A nanobody against a Pentapetalae carboxypeptidase domain, one mutant at a time

The residue to look at first is a phenylalanine on a helix near the end of the target's chain. It's big, flat and greasy, and several loops of the nanobody crowd around it. The target is a carboxypeptidase from the Pentapetalae, possibly one domain of it; enzymes of this class trim amino acids from the C-terminal end of proteins. Structures and outcomes alike are computed: they give a model's view of the interface, not a lab result.

Target sequence: MSVLIGELVKSGIRVLIYSGDQDSIIPLTSTQTLVNGLAEDLGLQTNVPYRVWFEEKQVAGWTQAYSDALSYATVRGAGHEAPISQPERSLLLFTSFLTGMPLPKA

Starting nanobody: QVQLQESGGGLVQAGGSLRLTCALSERSDNLYRMGWFRQPPGKEREFVASLNVRYGTTHYTDSVKGRFTISRDNAENTLYLQMNSLKTEDTAVYYCAALIIYRGDITLLIPYWGQGTQVTVSS

Predicted starting complex, target first:
Amino acid sequence: MSVLIGELVKSGIRVLIYSGDQDSIIPLTSTQTLVNGLAEDLGLQTNVPYRVWFEEKQVAGWTQAYSDALSYATVRGAGHEAPISQPERSLLLFTSFLTGMPLPKA
Amino acid sequence: QVQLQESGGGLVQAGGSLRLTCALSERSDNLYRMGWFRQPPGKEREFVASLNVRYGTTHYTDSVKGRFTISRDNAENTLYLQMNSLKTEDTAVYYCAALIIYRGDITLLIPYWGQGTQVTVSS
């Protein structure tokens, strides 16, 4: 899995990876470890340091982004399929990632 | 490579209607979400509408709610934006955008953008 994502990033393709914090299929810590290891292996620079992000003044999760290439976010209250469990927060992921604007800080 | 192509832009008087079309160059079985964004003159690109392809749910920015309708033709791999009751403030370059699920893993998303189509609403 990480090798395939690494090839995408090396080829110049932007990738968003997210974790629902209620995901019973793939634990959030496994995905976070994968993303951190991948960023280190590829020598990516952190351009959004690990921080909380917000939806309408509520904590919606944590985010970290590397160069213009790899974006990671957790989604508070979401399972494996965030559009079902957290549709508004998944919309923020969509709009933020596509525009290149960081997820809301406050 | 997936490519998005917008069409249907043009000049229209306030109160008029336009229908924007976004065609995908390849099959769209792994579409996560599609949407429309716009860039008004001298302003940053802003969200207009989105469609979650898997669940059929739609979202709109407040300024277009009730006037614009996003829809999809699955057979033609085509996304539409029906724009009614157009206002001069709707003048912008409109962009189609998509997130594609990588290899069936809904948590791995890759973005694609169209080239844009100009919409000009005159008073």

Numbering runs straight along each chain, so it won't match the usual antibody schemes. That phenylalanine is the target's Phe94. In the starting model, the binder's Arg33, Phe37, Ser50 and Leu99 all pack against it. Further along, CDR3 pairs backbone to backbone with the target's strand at Leu16 and Tyr18, while Leu108 and Ile110 reach greasy residues nearby. This design is the first parent.

The first mutant has two swaps: glutamate in place of Arg54 in CDR2, and glutamate in place of Asp105 in CDR3. Arg54 forms a salt bridge with the target's Glu81, and Asp105 only grazes Met1. The double mutant is predicted to match the parent. Neither glutamate holds a steady contact, and like charges should keep Glu54 off Glu81. Small packing gains by Ile106 and Leu108 may offset that, but the two swaps can't be separated. The parent stays.

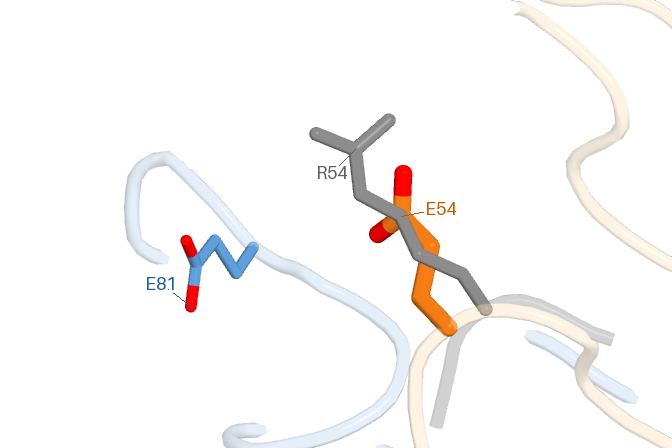
Glutamate in place of the binder's Arg54, with the old side chain in gray, the new one in orange and the target's Glu81 in blue. Here and below, any dashes link polar atoms that lie close in one sampled model; the text follows the consensus of the predictions, so the two can differ.

Next is aspartate in place of Ile110, a CDR3 residue that packs on the target's Ile13. The swap is predicted to weaken binding to the target by a large margin. The model no longer places the interface with any confidence, so there are no new contacts to read. A likely reason is that a charged side chain suits this greasy spot poorly. The parent is unchanged.

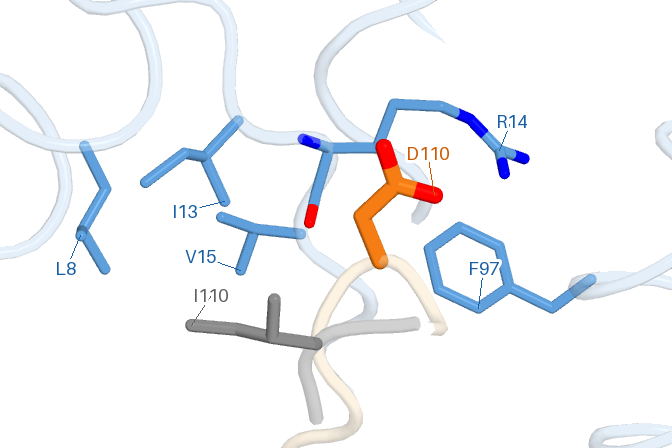
Aspartate in place of Ile110, laid onto the earlier design's pose, near the target's Leu8, Ile13, Arg14, Val15 and Phe97.

Now tryptophan in place of Pro111, at the end of CDR3, where the proline packs on the target's Arg14 and Phe97. Predicted binding is strongly diminished by it. Again the modelled pose is too uncertain to give contacts. Losing proline's compact, rigid shape is a plausible cost. The parent stays as it was.

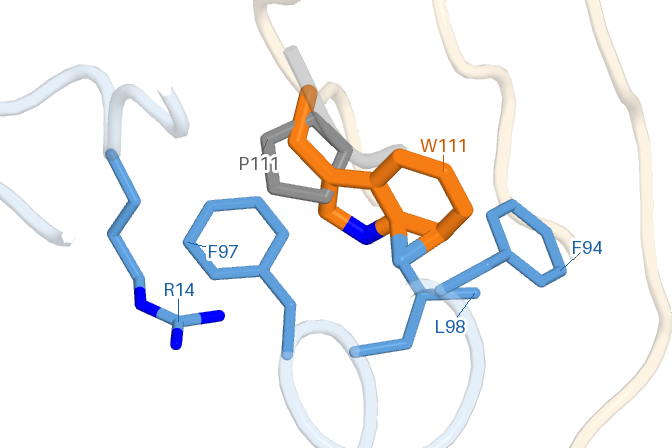
Tryptophan in place of Pro111, near the target's Arg14, Phe94, Phe97 and Leu98.

Another mutant puts isoleucine in place of Leu99, the CDR3 residue that packs on the target's Phe94, Phe97 and Leu98. Against the parent, it likely loses on binding, by a plain margin. Ile99 still reaches Phe94 and Leu98 but drops Phe97. Elsewhere, Arg33 loses its hydrogen bond to Ser90, and Thr107 no longer packs on Tyr18. The two side chains are equally greasy, so the difference in shape is the likelier problem. The parent carries on.

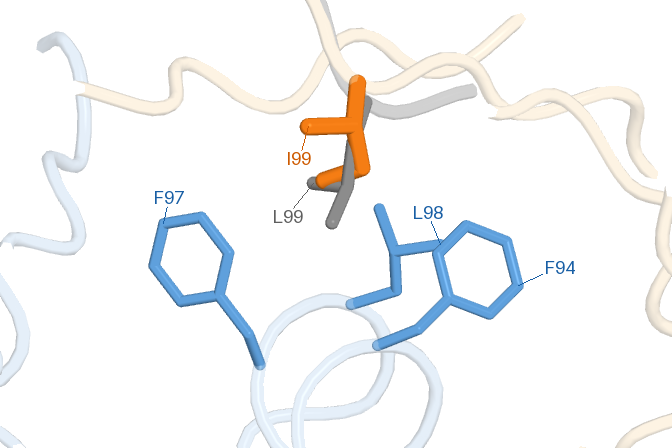
Isoleucine in place of Leu99, near the target's Phe94, Phe97 and Leu98.

Back at Pro111, with its packing on the target's Arg14 and Phe97, this mutant has tyrosine instead. Of the two, the better predicted binder is the parent, and the gap is large. No reliable placement comes out of the model. Tyrosine is aromatic and could in principle suit Phe97, but that doesn't seem to make up for losing the proline. The parent is kept.

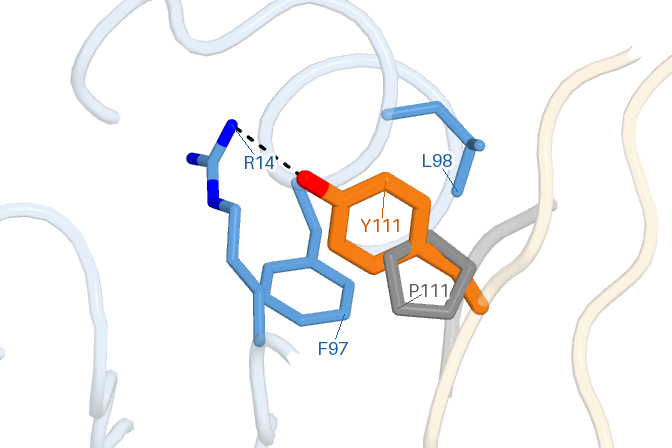
Tyrosine in place of Pro111, near the target's Arg14, Phe97 and Leu98.

Phenylalanine in place of Ile100 is the next swap. Ile100 is in CDR3 but has no steady contact with the target. This mutant is predicted to match the parent. Phe100 finds no steady contact either, and the only listed change is the loss of Arg33's hydrogen bond to Ser90. A side chain that isn't touching the target probably has little say in binding. The parent remains.

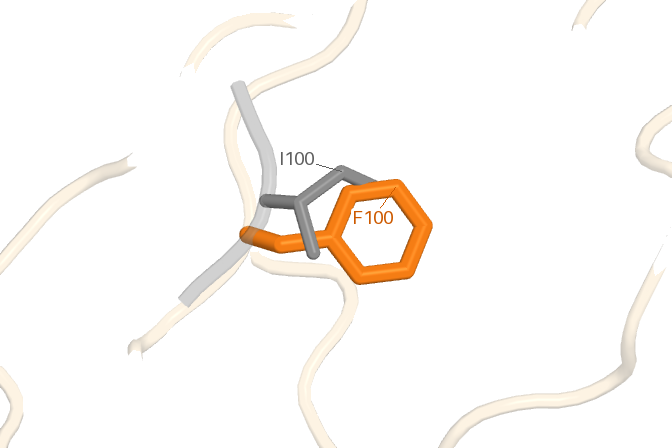
Phenylalanine in place of Ile100, with no target residue close enough to be drawn.

In CDR1, glycine in place of Arg33 removes a side chain that hydrogen-bonds to the target's Ser90 and packs on Leu91 and Phe94. The swap is predicted to weaken binding to the target severely. The model loses its grip on the pose, so no contacts can be compared. Glycine has no side chain to replace any of that packing, which is probably much of the trouble. The parent stands.

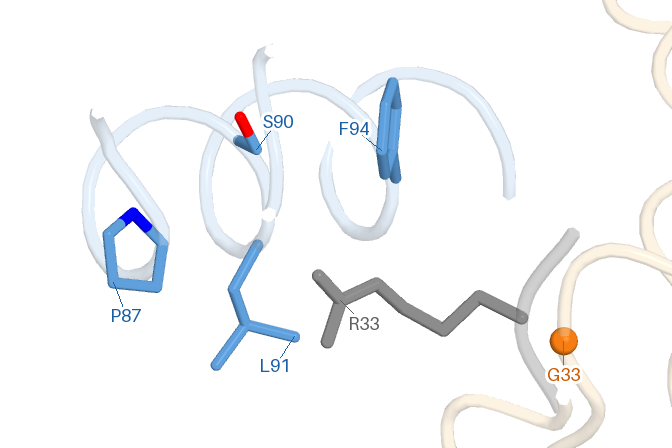
Glycine in place of Arg33, near the target's Pro87, Ser90, Leu91 and Phe94.

Two positions along, arginine in place of Gly35 puts a long, charged side chain where the glycine makes only slight contact with Phe94. Predicted binding is greatly diminished by it, and the binding pose is left unresolved. Positive charge is likely a poor match for the greasy surface formed by Phe94 and Leu98. The parent doesn't change.

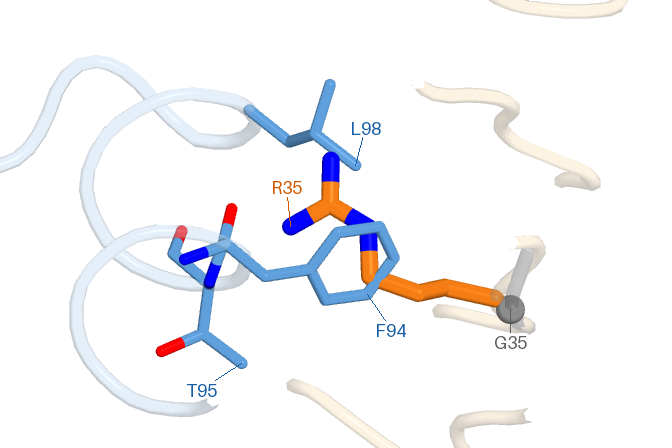
Arginine in place of Gly35, laid onto the earlier design's pose, near the target's Phe94, Thr95 and Leu98.

Glutamate in place of Pro111 tests a charged side chain beside the target's Arg14, which the proline packs on along with Phe97. Against the parent, this mutant likely loses on binding, though by a plain margin rather than a large one. Glu111 forms a salt bridge and a backbone pairing with Arg14, and packs on Phe97 and Leu98. Meanwhile Phe37 lets go of Thr95 and Phe47 lets go of Leu91. The opposite charges may soften the loss of proline without repaying it. The parent stays in place.

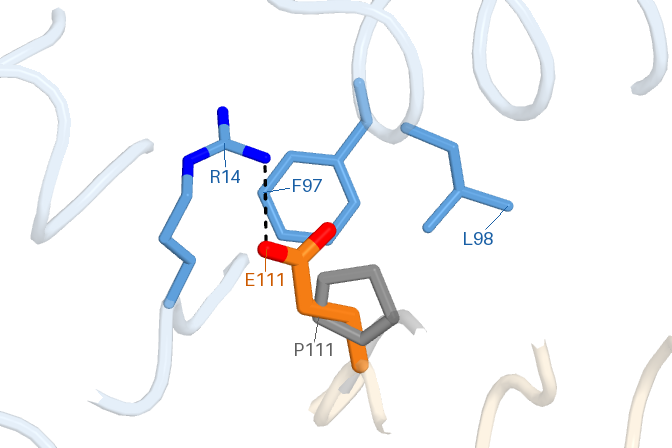
Glutamate in place of Pro111, near the target's Arg14, Phe97 and Leu98.

This mutant pairs lysine in place of Arg33 with tyrosine in place of Leu99. Arg33 touches the target's Ser90, Leu91 and Phe94; Leu99 packs on Phe94, Phe97 and Leu98. Of the two, the better predicted binder is the parent, by a wide margin. The model offers no trustworthy pose. Lysine keeps the positive charge, so charge alone doesn't explain the drop, and the two swaps can't be told apart. The parent is retained.

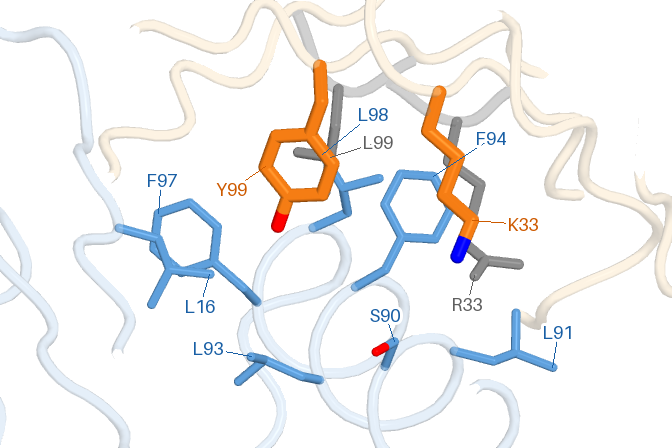
Lysine in place of Arg33 and tyrosine in place of Leu99, near the target's Leu16, Ser90, Leu91, Leu93, Phe94, Phe97 and Leu98.

Glycine in place of Tyr102 strips a CDR3 side chain that packs on the target's Leu4 and Leu8. The mutant is predicted to underperform the parent by a plain margin. Gly102 touches nothing steadily, and nearby Leu108 loses Ile17 while Ile110 loses Ile13. Missing greasy, aromatic surface against the two leucines is the simplest explanation. The parent holds.

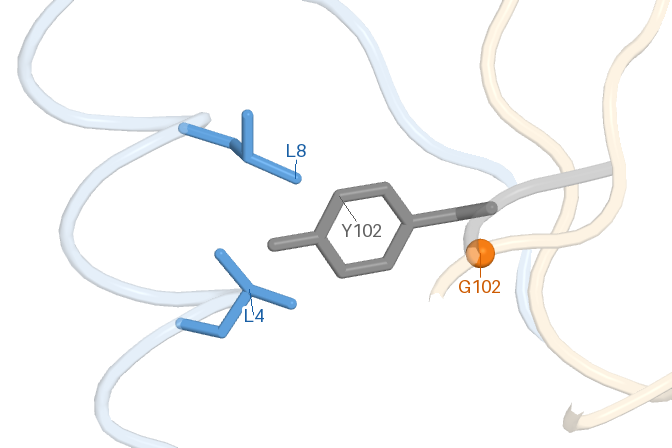
Glycine in place of Tyr102, near the target's Leu4 and Leu8.

Phenylalanine in place of Pro111 again replaces the contact with the target's Arg14 and Phe97. The swap is predicted to weaken binding to the target by a large margin. The pose can't be pinned down. Phenylalanine is as greasy as the site could ask for, so the missing piece is more likely proline's own shape. The parent is untouched.

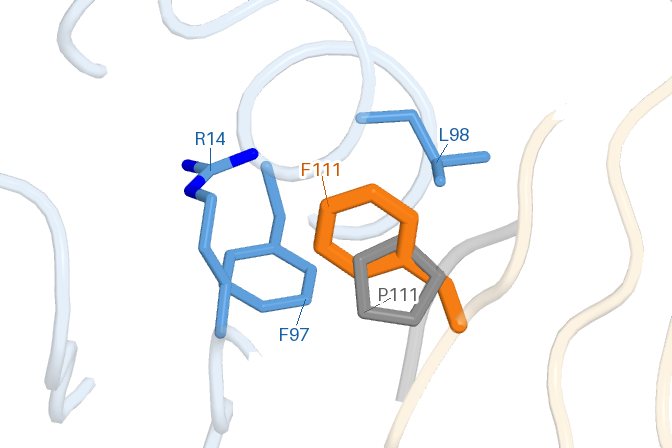
Phenylalanine in place of Pro111, near the target's Arg14, Phe97 and Leu98.

Leucine in place of Gly35 returns to the CDR1 glycine that lightly meets Phe94. Predicted binding is enhanced by it, by a plain margin. Leu35 packs on the target's Leu98, while Tyr32 and Leu109 pick up Phe94. Phe37 and Ser50 let go of Phe94, and Arg33 loses its bond to Ser90. An uncharged, greasy side chain plausibly suits Leu98. This mutant becomes the new parent.

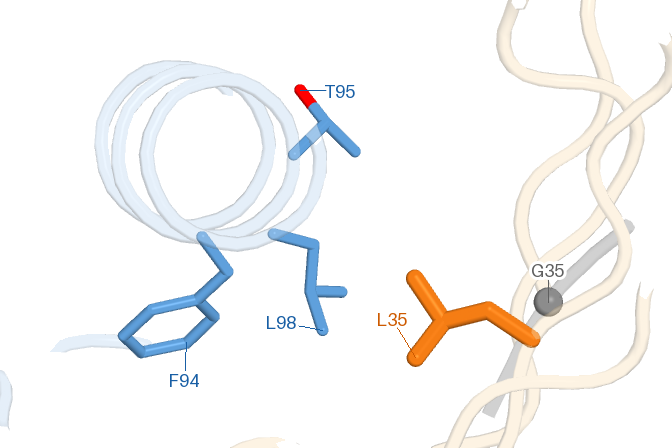
Leucine in place of Gly35, near the target's Phe94, Thr95 and Leu98.

On that parent, tyrosine goes in place of Thr107, a CDR3 residue that pairs with Tyr18 through its backbone and also packs on it. Against the parent, the mutant likely ties on binding. The pairing survives, and Tyr107 adds packing on Ile26 and His80 plus hydrogen bonds to Asp23 and His80. However, Tyr55 loses its hydrogen bond to Glu81, Tyr102 loses Leu8 and Arg103 loses Leu4. Those losses may cancel the gains. The leucine-35 design remains the parent.

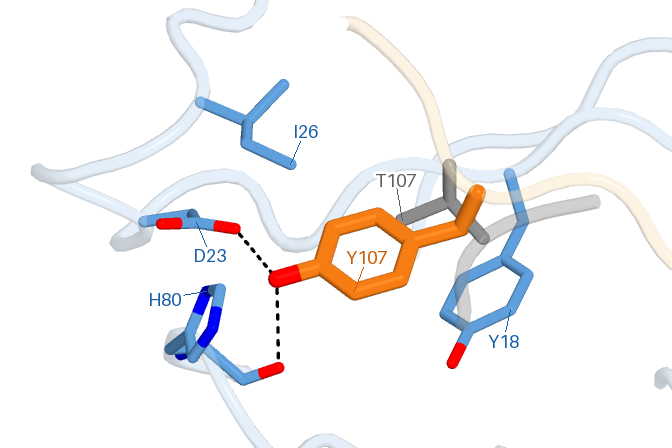
Tyrosine in place of Thr107, near the target's Tyr18, Asp23, Ile26 and His80.

The following mutant combines lysine in place of Tyr32 with arginine in place of Thr107. Tyr32 packs on the target's Pro83 and Phe94, and Thr107 pairs with and packs on Tyr18. Of the two, the better predicted binder is the mutant, by a plain margin. Lys32 hydrogen-bonds to Tyr18 and stays on Phe94. Arg107 keeps the backbone pairing, packs on Ile26 and Thr31, and hydrogen-bonds to Thr31. Longer, polar side chains may reach partners the old ones couldn't, but the credit can't be divided. Both swaps go into the new parent.

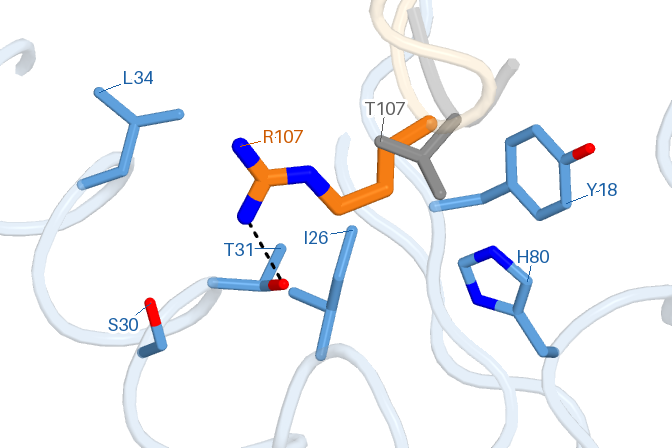
Arginine in place of Thr107, near the target's Tyr18, Ile26, Ser30, Thr31, Leu34 and His80.

Leucine in place of Pro111 puts a modest, greasy side chain against the target's Arg14 and Phe97. The mutant is predicted to underperform the parent by a large margin, and its pose is left unsettled. Since leucine is neither charged nor aromatic, the loss again points to something particular to proline. The parent stays.

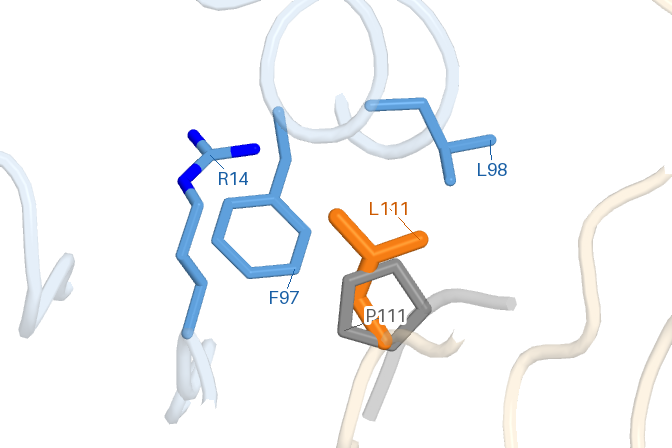
Leucine in place of Pro111, near the target's Arg14, Phe97 and Leu98.

Valine in place of Leu108 shortens a CDR3 side chain that packs on the target's Met1, Ile5 and Ile17. The swap is predicted to strengthen binding to the target by a plain margin. Val108 keeps Ile5 and Ile17 but gives up Met1. The contacts alone don't explain the gain; a smaller greasy side chain may simply fit better. This mutant becomes the parent.

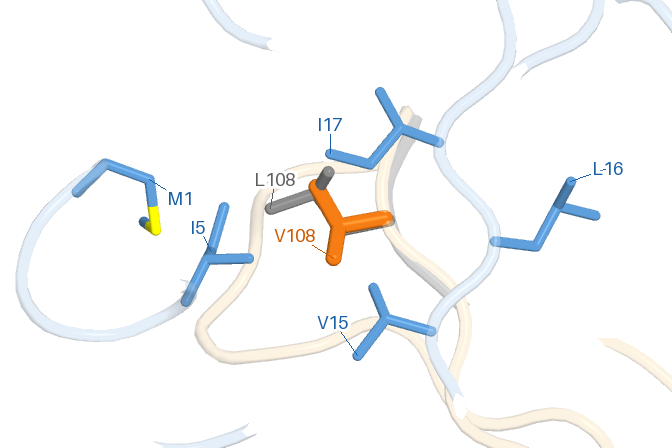
Valine in place of Leu108, near the target's Met1, Ile5, Val15, Leu16 and Ile17.

The best design overall carries Lys32, Leu35, Arg107 and Val108, and it is predicted to bind far better than the starting nanobody.

Final nanobody: QVQLQESGGGLVQAGGSLRLTCALSERSDNLKRMLWFRQPPGKEREFVASLNVRYGTTHYTDSVKGRFTISRDNAENTLYLQMNSLKTEDTAVYYCAALIIYRGDIRVLIPYWGQGTQVTVSS

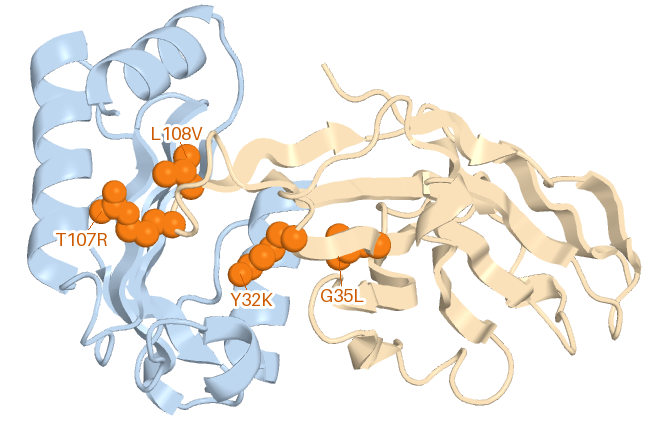
The whole final complex, with the target in pale blue, the binder in pale orange and the side chains that differ from the start as orange spheres.

So what does this target want from a binder? The predictions favor a greasy, well-fitted CDR3. Keep proline at 111, since all five replacements lose. Keep leucine at 99: isoleucine loses, and tyrosine fails in company with Lys33. Position 110 favors a greasy residue over aspartate, 102 favors tyrosine over glycine, and 108 favors valine over leucine. In CDR1, leucine suits position 35 and arginine doesn't. Arginine at 33 looks worth keeping, probably more for its packing on Phe94 than for its bond to Ser90, which is also absent from designs that tie or win.

Around Tyr18 and Thr31, polar reach seems welcome: Lys32 and Arg107 help as a pair, while tyrosine at 107 only ties. Arg54's salt bridge with Glu81 is still there in the final model, but its value is uncertain, because losing it alongside a second swap costs nothing. Above all, avoid putting charge against the greasy patches, and avoid trimming away side chains that fill them.